Substitutions in a nanobody designed against a bacterial DUF5615 domain-containing protein

The target, a bacterial DUF5615 domain-containing protein or one domain of it: MKLLLDENLSPKLPNRLSDLFPNSLHVRDVGMKATIDPIVWDYAKDNDLMIVSKDADMHDLSLVFGNPPKVIWFRLGNCSTLEIENLLRREFSAIKLFYEDENLSLLALS

The starting binder, a 121-residue nanobody: DVQLVESGGGLVQPGGSLRLSCAASGFTLEDLSNGWFRQAPGKEREFIGSISRDGGAIFYAVSEKGRFTISRDNSKNTLYLQMNSLRPEDTAVYYCAAGKFLILYEAADYWGQGTLVTVSS

Folding the sequences together gives this model.
């Protein structure tokens, strides 16, 4: 399972999560600025990346651009990088079920 | 006895919003996964989404495309479905359900009676 972390998350997260989510990327790693860019969503779709964001508008963005790609949304608002990492690690089994299910498009975590 | 009772259905215009409620009695919603399904006339029952026992994970089906939000108020033992940008294709009977593995589909242990939502001009 590979993640694409949006611009509002730490670019250090892909390396910190490489044990559970190998080959994950940050939008910076691919020269992109923002998840609202259609190019970012096409890149995620074409490369089997799940978009990870804490953006409050993720429901609306998922409507316009998503499925594929699947979206993981943090409802925690302003949270630290450590909190994001710990939540992704804690919910790994739920994320795996989400990834494997063709009928699911959005996973909200908190 | 265990009951799930949906409410809040009705007639709404395309583009409108509606909030459904599901009140549980005879058990605590936090003890199971709970979620929403719908069934349009002549169609199979369709999964909408579910919330985990502790509320830490909420799963949404592809058909939603981000228009629906599931929430739960544990103090009221009530599950909610907020529906936005409603379309005629959303016309269905909406059911709440509870079970151990609701996210893995139709493994619900308990079902409500349903509430009708009609989206029409």

The site comprised the target's C-terminal strand, Ser105 to Leu109, its flanking loop residues, and a helix bearing Glu91, Ala94, Leu97 and Phe98. Binder Gly56, Ile58, Tyr60 and Val62 made backbone hydrogen bonds along the stretch from target Asn103 to Ser110, much as neighboring strands pair in a sheet. Binder Phe59, in CDR2, sat among target Ala94, Phe98, Leu104 and Leu107, while Ile103, in CDR3, rested on target Leu97.

Numbering runs sequentially along each chain, without an antibody scheme. All structures and binding effects here were computed, and none has been tested experimentally. Each step made substitutions in the parent sequence, meaning the best binder so far.

Step 1, L102I + Y105H, was predicted to be advantageous. In CDR3, Tyr105 had lain against target Asn103, whereas His105 hydrogen bonded to target Asp101 and contacted target Leu104. Binder Ile102 grazed target Ala94 and Leu97, where leucine had made no lasting contact. A hydrogen bond donor near the aspartate may have helped, although neither substitution was tested alone. Both were carried forward.

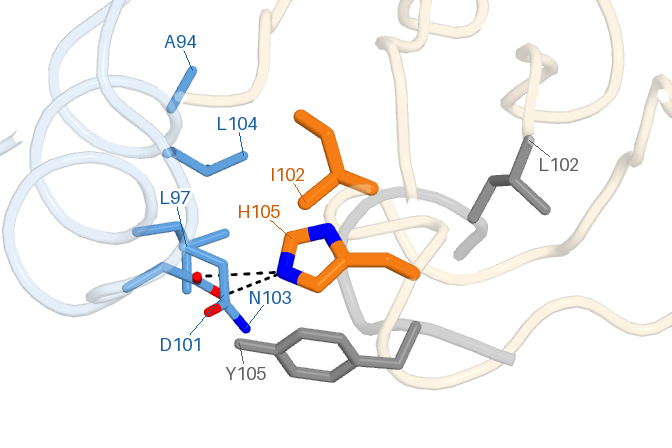
Y105H and L102I near target Ala94, Leu97, Asp101, Asn103 and Leu104, with old side chains gray, new ones orange and target residues blue. Each close-up shows one of several predicted models, with close polar atoms joined by dashes; the description keeps to bonds found in a majority of the models.

Step 2 introduced A57V + L104Y, also advantageous in the prediction. In CDR2, Ala57 had only brushed the target, but the larger Val57 settled against target Glu91 and Leu109, plausibly filling space between helix and strand. In CDR3, Tyr104 hydrogen bonded to target Asp101, which the unengaged leucine side chain could not do. Binder Phe59 and Phe101 also gained contact with target Leu97, and binder Asp54 no longer lay close to the like-charged target Glu91. This became the parent sequence.

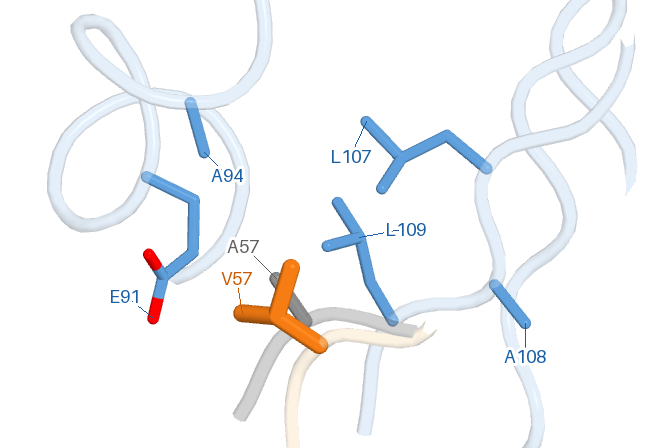
A57V beside target Glu91, Ala94, Leu107, Ala108 and Leu109.

In step 3, V57L + I58A was predicted to be strongly damaging. In the parent, binder Val57 met target Glu91 and Leu109, and the Ile58 backbone paired with target Ala108. The variant could not be placed reliably, so its contacts were unknown. Leucine may have fitted poorly, or alanine may have favored the strand shape less than the beta-branched isoleucine.

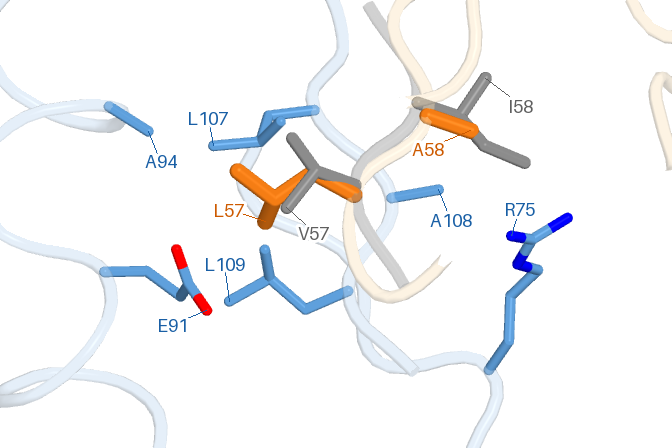
V57L and I58A with target Arg75, Glu91, Ala108 and Leu109.

For G56L + I58W, step 4, the predicted effect was severely damaging. Binder Gly56 and Ile58 had bonded through their backbones to target Ser110 and Ala108, and no dependable binding arrangement emerged with the replacements. Two bulkier side chains could have prevented the close approach that backbone pairing needs.

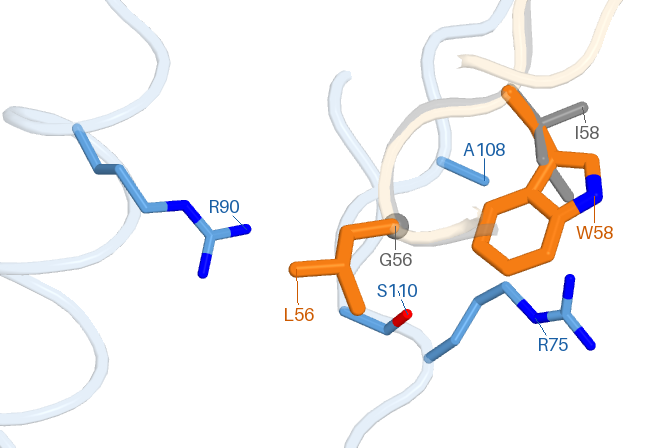
I58W and G56L with target Arg75, Arg90, Ala108 and Ser110.

Step 5, V57S + F59Y, was computed to be highly damaging, and the binder's position was again uncertain. Serine offered less nonpolar surface than Val57 had presented to target Leu109. Tyrosine added a hydroxyl to a ring that had sat in nonpolar surroundings, where burying an unpaired polar group is costly. Either could have been responsible.

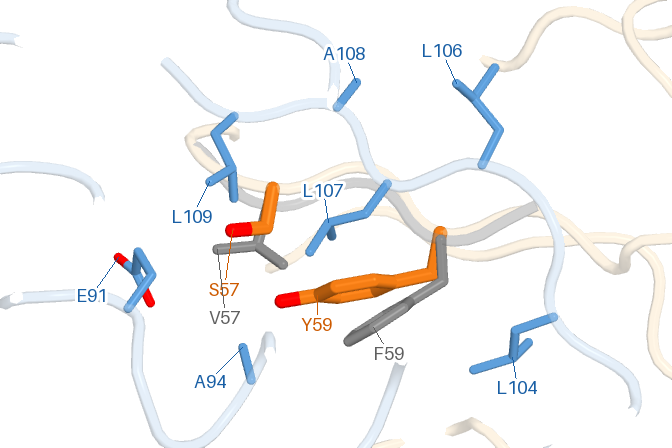
F59Y and V57S, laid onto the earlier design's pose, near target Glu91, Ala94, Leu104, Leu107 and Leu109.

Step 6 combined G56I + I103R and was predicted to be strongly damaging. With no trustworthy placement, neither the backbone bond to target Ser110 nor the contact with target Leu97 could be followed. Binder Ile56 may have crowded the end of the paired strand, and charged Arg103 seemed a poor partner for a leucine.

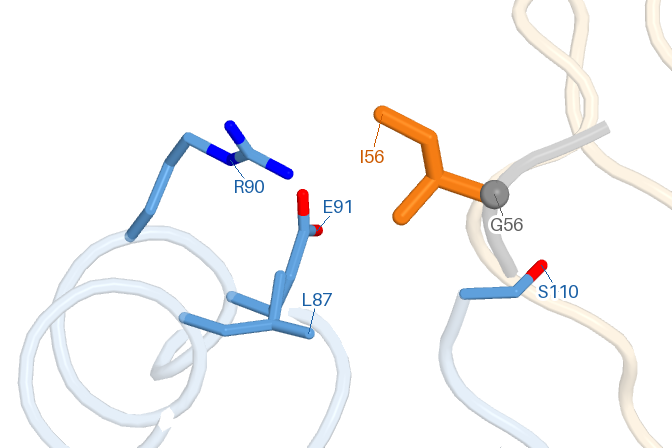
G56I near target Leu87, Arg90, Glu91 and Ser110.

The prediction for step 7, F59M + F101H + Y104F, was damaging. Binder Met59 kept most of the phenylalanine's partners but lost target Leu97, as did His101. Binder Phe104, lacking the tyrosine hydroxyl, gave up the hydrogen bond to target Asp101. Any of these losses could have contributed.

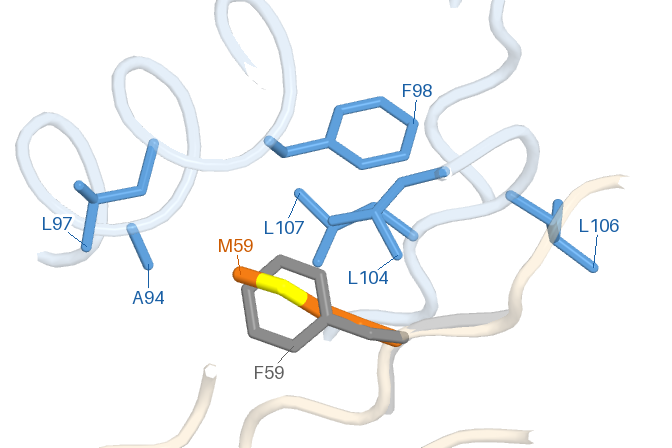
F59M among target Ala94, Leu97, Phe98, Leu104, Leu106 and Leu107.

Step 8, T28S + H105R + D109K, was predicted to be damaging. None of these binder positions, one in CDR1 and two in CDR3, held a stable target contact before or after; even His105 had lost its earlier contacts in this parent. CDR3 became more positive, but the contacts did not explain the result. The step 2 design remained the parent sequence.

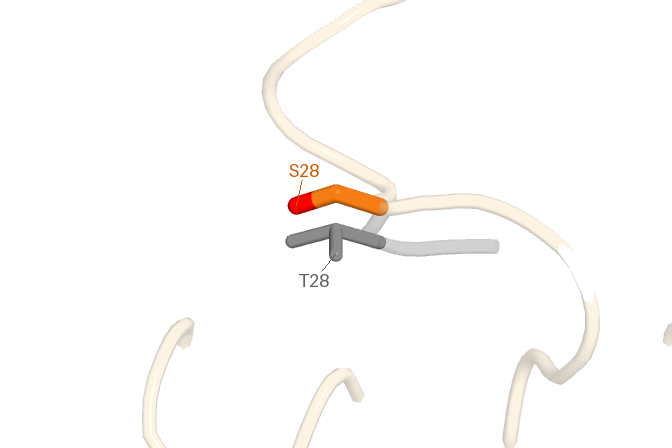
T28S, with no target residue close enough to be drawn.

In step 9, N34A + R53P + G56S was predicted to be advantageous. Binder Ser56 kept the backbone bond that glycine had made to target Ser110, while positions 34 in CDR1 and 53 in CDR2 had no regular target partner in either version. These contacts left the gain unexplained. Proline and serine both restrict a backbone more than the residues they replaced, so they may have steadied CDR2. All three entered the parent sequence.

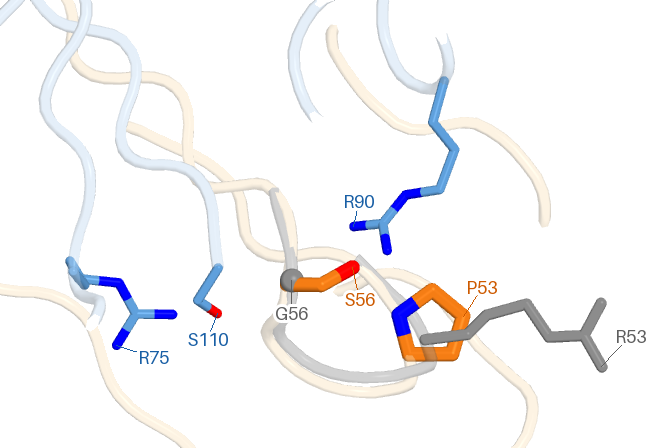
G56S and R53P with target Arg75, Arg90 and Ser110.

Step 10 brought S56V + I103V, severely damaging by prediction. Binder Val56 preserved the backbone bond to target Ser110 and also pressed against that residue. Binder Ile103 had leaned on target Leu97 and Leu104, whereas the shorter valine only skimmed target Leu97 and Asp101. Lost nonpolar packing, an awkward branch at position 56, or both might account for the outcome.

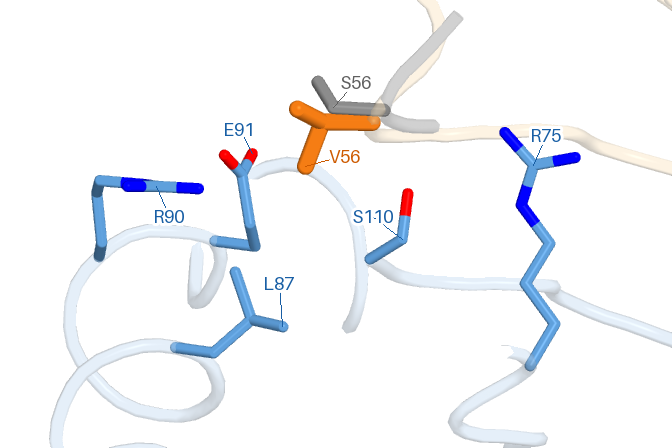
S56V near target Arg75, Leu87, Arg90, Glu91 and Ser110.

Step 11, G55E + I58M + I103Y, was modeled as damaging. In CDR2, Glu55 retained glycine's backbone hydrogen bond to target Arg75 but gained no salt bridge. Binder Met58 kept its backbone pairing and added packing against target Arg75 and Ala108. However, binder Tyr103 held only target Leu97, and Tyr104 lost its bond to target Asp101. The CDR3 losses may have outweighed the added contacts.

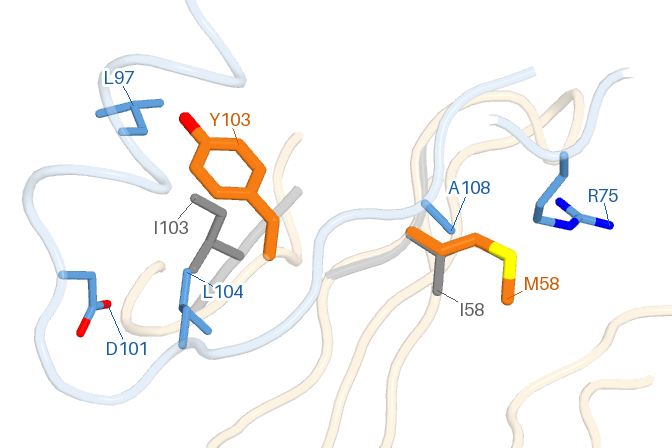
I58M and I103Y with target Arg75, Leu97, Asp101, Leu104 and Ala108.

With V57Q + F59I, step 12 was predicted to be highly damaging and yielded no reliable complex. Glutamine put a long polar side chain where Val57 had fitted against target Glu91 and Leu109. Isoleucine, though nonpolar, may have been unable to span the patch between target helix and strand as the Phe59 ring had.

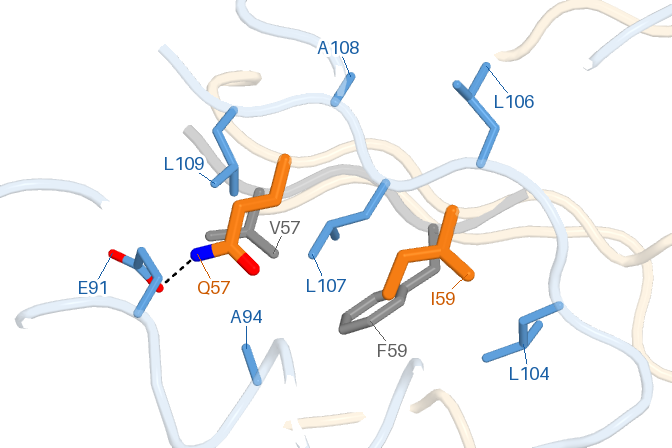
V57Q and F59I near target Glu91, Ala94, Leu104, Leu107 and Leu109.

Step 13 altered CDR3 with I103E + Y104G + E106F, a damaging combination in the prediction. Binder Glu103 scarcely reached target Leu97, and Gly104 had no side chain to bond with target Asp101. Position 106 remained without a partner. The likely cost was losing the nonpolar packing and the hydrogen bond together.

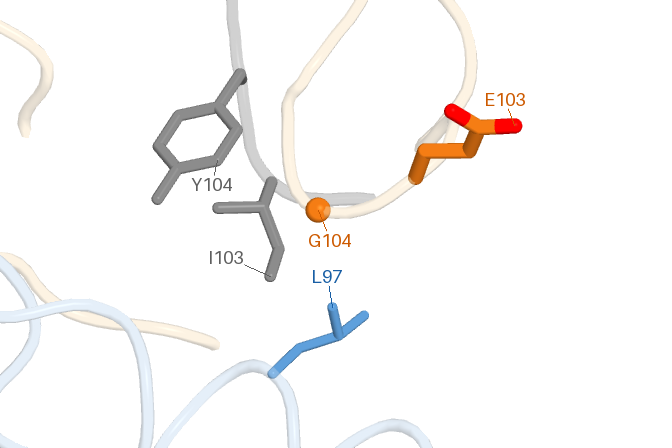
Y104G and I103E near target Leu97, with the old binder laid onto the new pose.

Step 14, G55L + I58L, was predicted to be strongly damaging. The parent's backbone bonds to target Arg75 and Ala108 could not be assessed, because the variant's placement was uncertain. Binder Gly55 may have allowed a turn that leucine disfavors, and Leu58 lacked the beta branch that tends to suit strands.

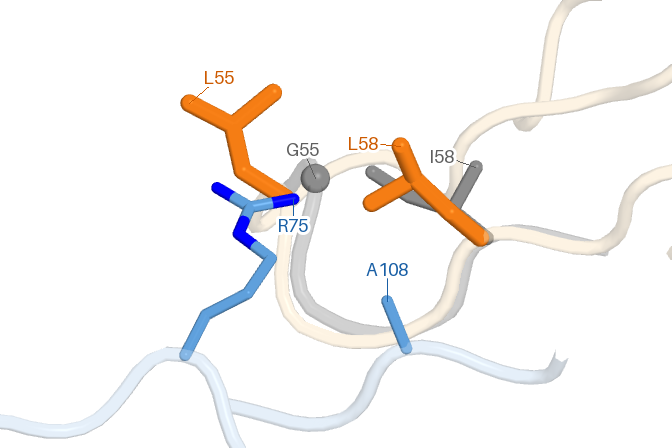
I58L and G55L beside target Arg75 and Ala108.

In step 15, I102S + I103D + A107R came out as severely damaging in the computation. Binder Asp103 lost the isoleucine's contacts with target Leu97 and Leu104, while positions 102 and 107 had no stable contact either way. A short, charged side chain probably suited those leucines poorly, though the other substitutions could have reshaped CDR3.

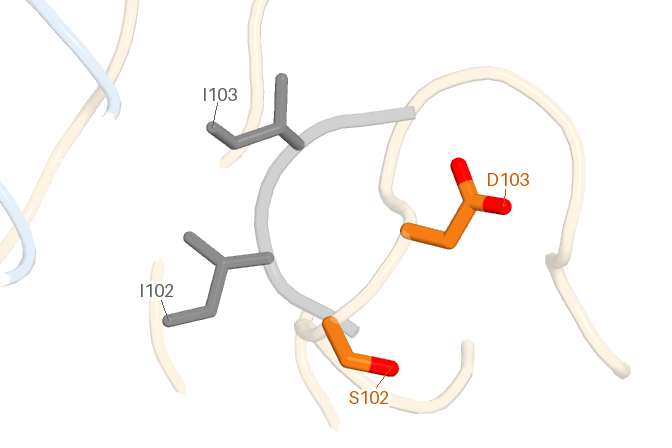
I103D and I102S, with the old binder laid onto the new pose and no target residue near enough to be drawn.

Step 16, V57I + K100L, was predicted to be damaging. Binder Ile57 met target Glu91 and Leu109 just as valine had, and position 100 in CDR3 remained unengaged. The contacts offered no explanation, so the extra carbon at position 57 could not be singled out.

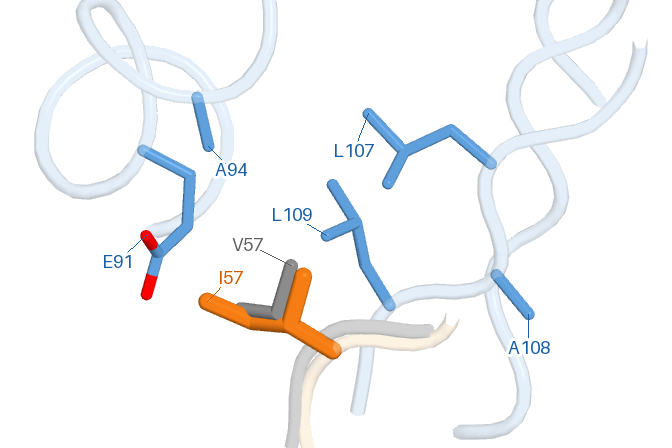
V57I beside target Glu91, Ala94, Leu107, Ala108 and Leu109.

The best design overall came from step 9 and carried N34A + R53P + G56S + A57V + L102I + L104Y + Y105H. Together these were predicted to be strongly advantageous over the start, with moderate confidence in the modeled interface.

Its sequence: DVQLVESGGGLVQPGGSLRLSCAASGFTLEDLSAGWFRQAPGKEREFIGSISPDGSVIFYAVSEKGRFTISRDNSKNTLYLQMNSLRPEDTAVYYCAAGKFIIYHEAADYWGQGTLVTVSS

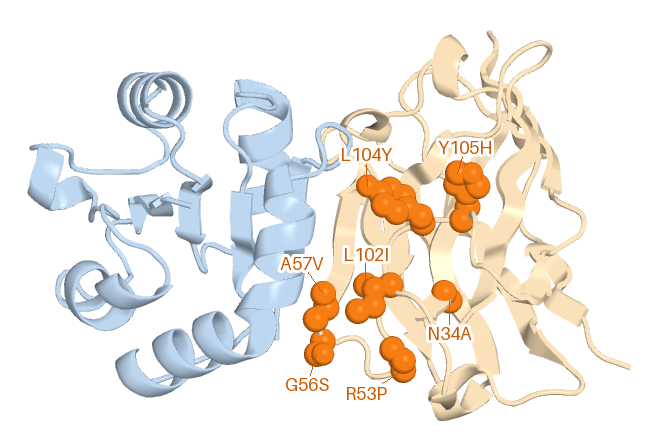
The whole final complex, with the target pale blue, the binder pale orange and side chains that differ from the start as orange spheres.

The predictions favored a binder that paired its backbone with the target's C-terminal stretch through positions 56, 58 and 60 to 62. Around that pairing they favored glycine at 55, a small residue such as serine at 56, compact valine at 57, isoleucine at 58 and phenylalanine at 59 for the nonpolar patch. Framework Phe47, Tyr60, Val62 and Arg67 supplied further packing but were never varied. In CDR3, they favored isoleucine at 103 against target Leu97 and Leu104, and tyrosine at 104 to hydrogen bond with target Asp101.

They disfavored designs with bulky or branched residues at 55 or 56, polar or longer residues at 57, replacements for Ile58, Phe59 or Ile103, or no hydroxyl at 104. Because every step changed several residues, each positional preference remained an inference from combinations.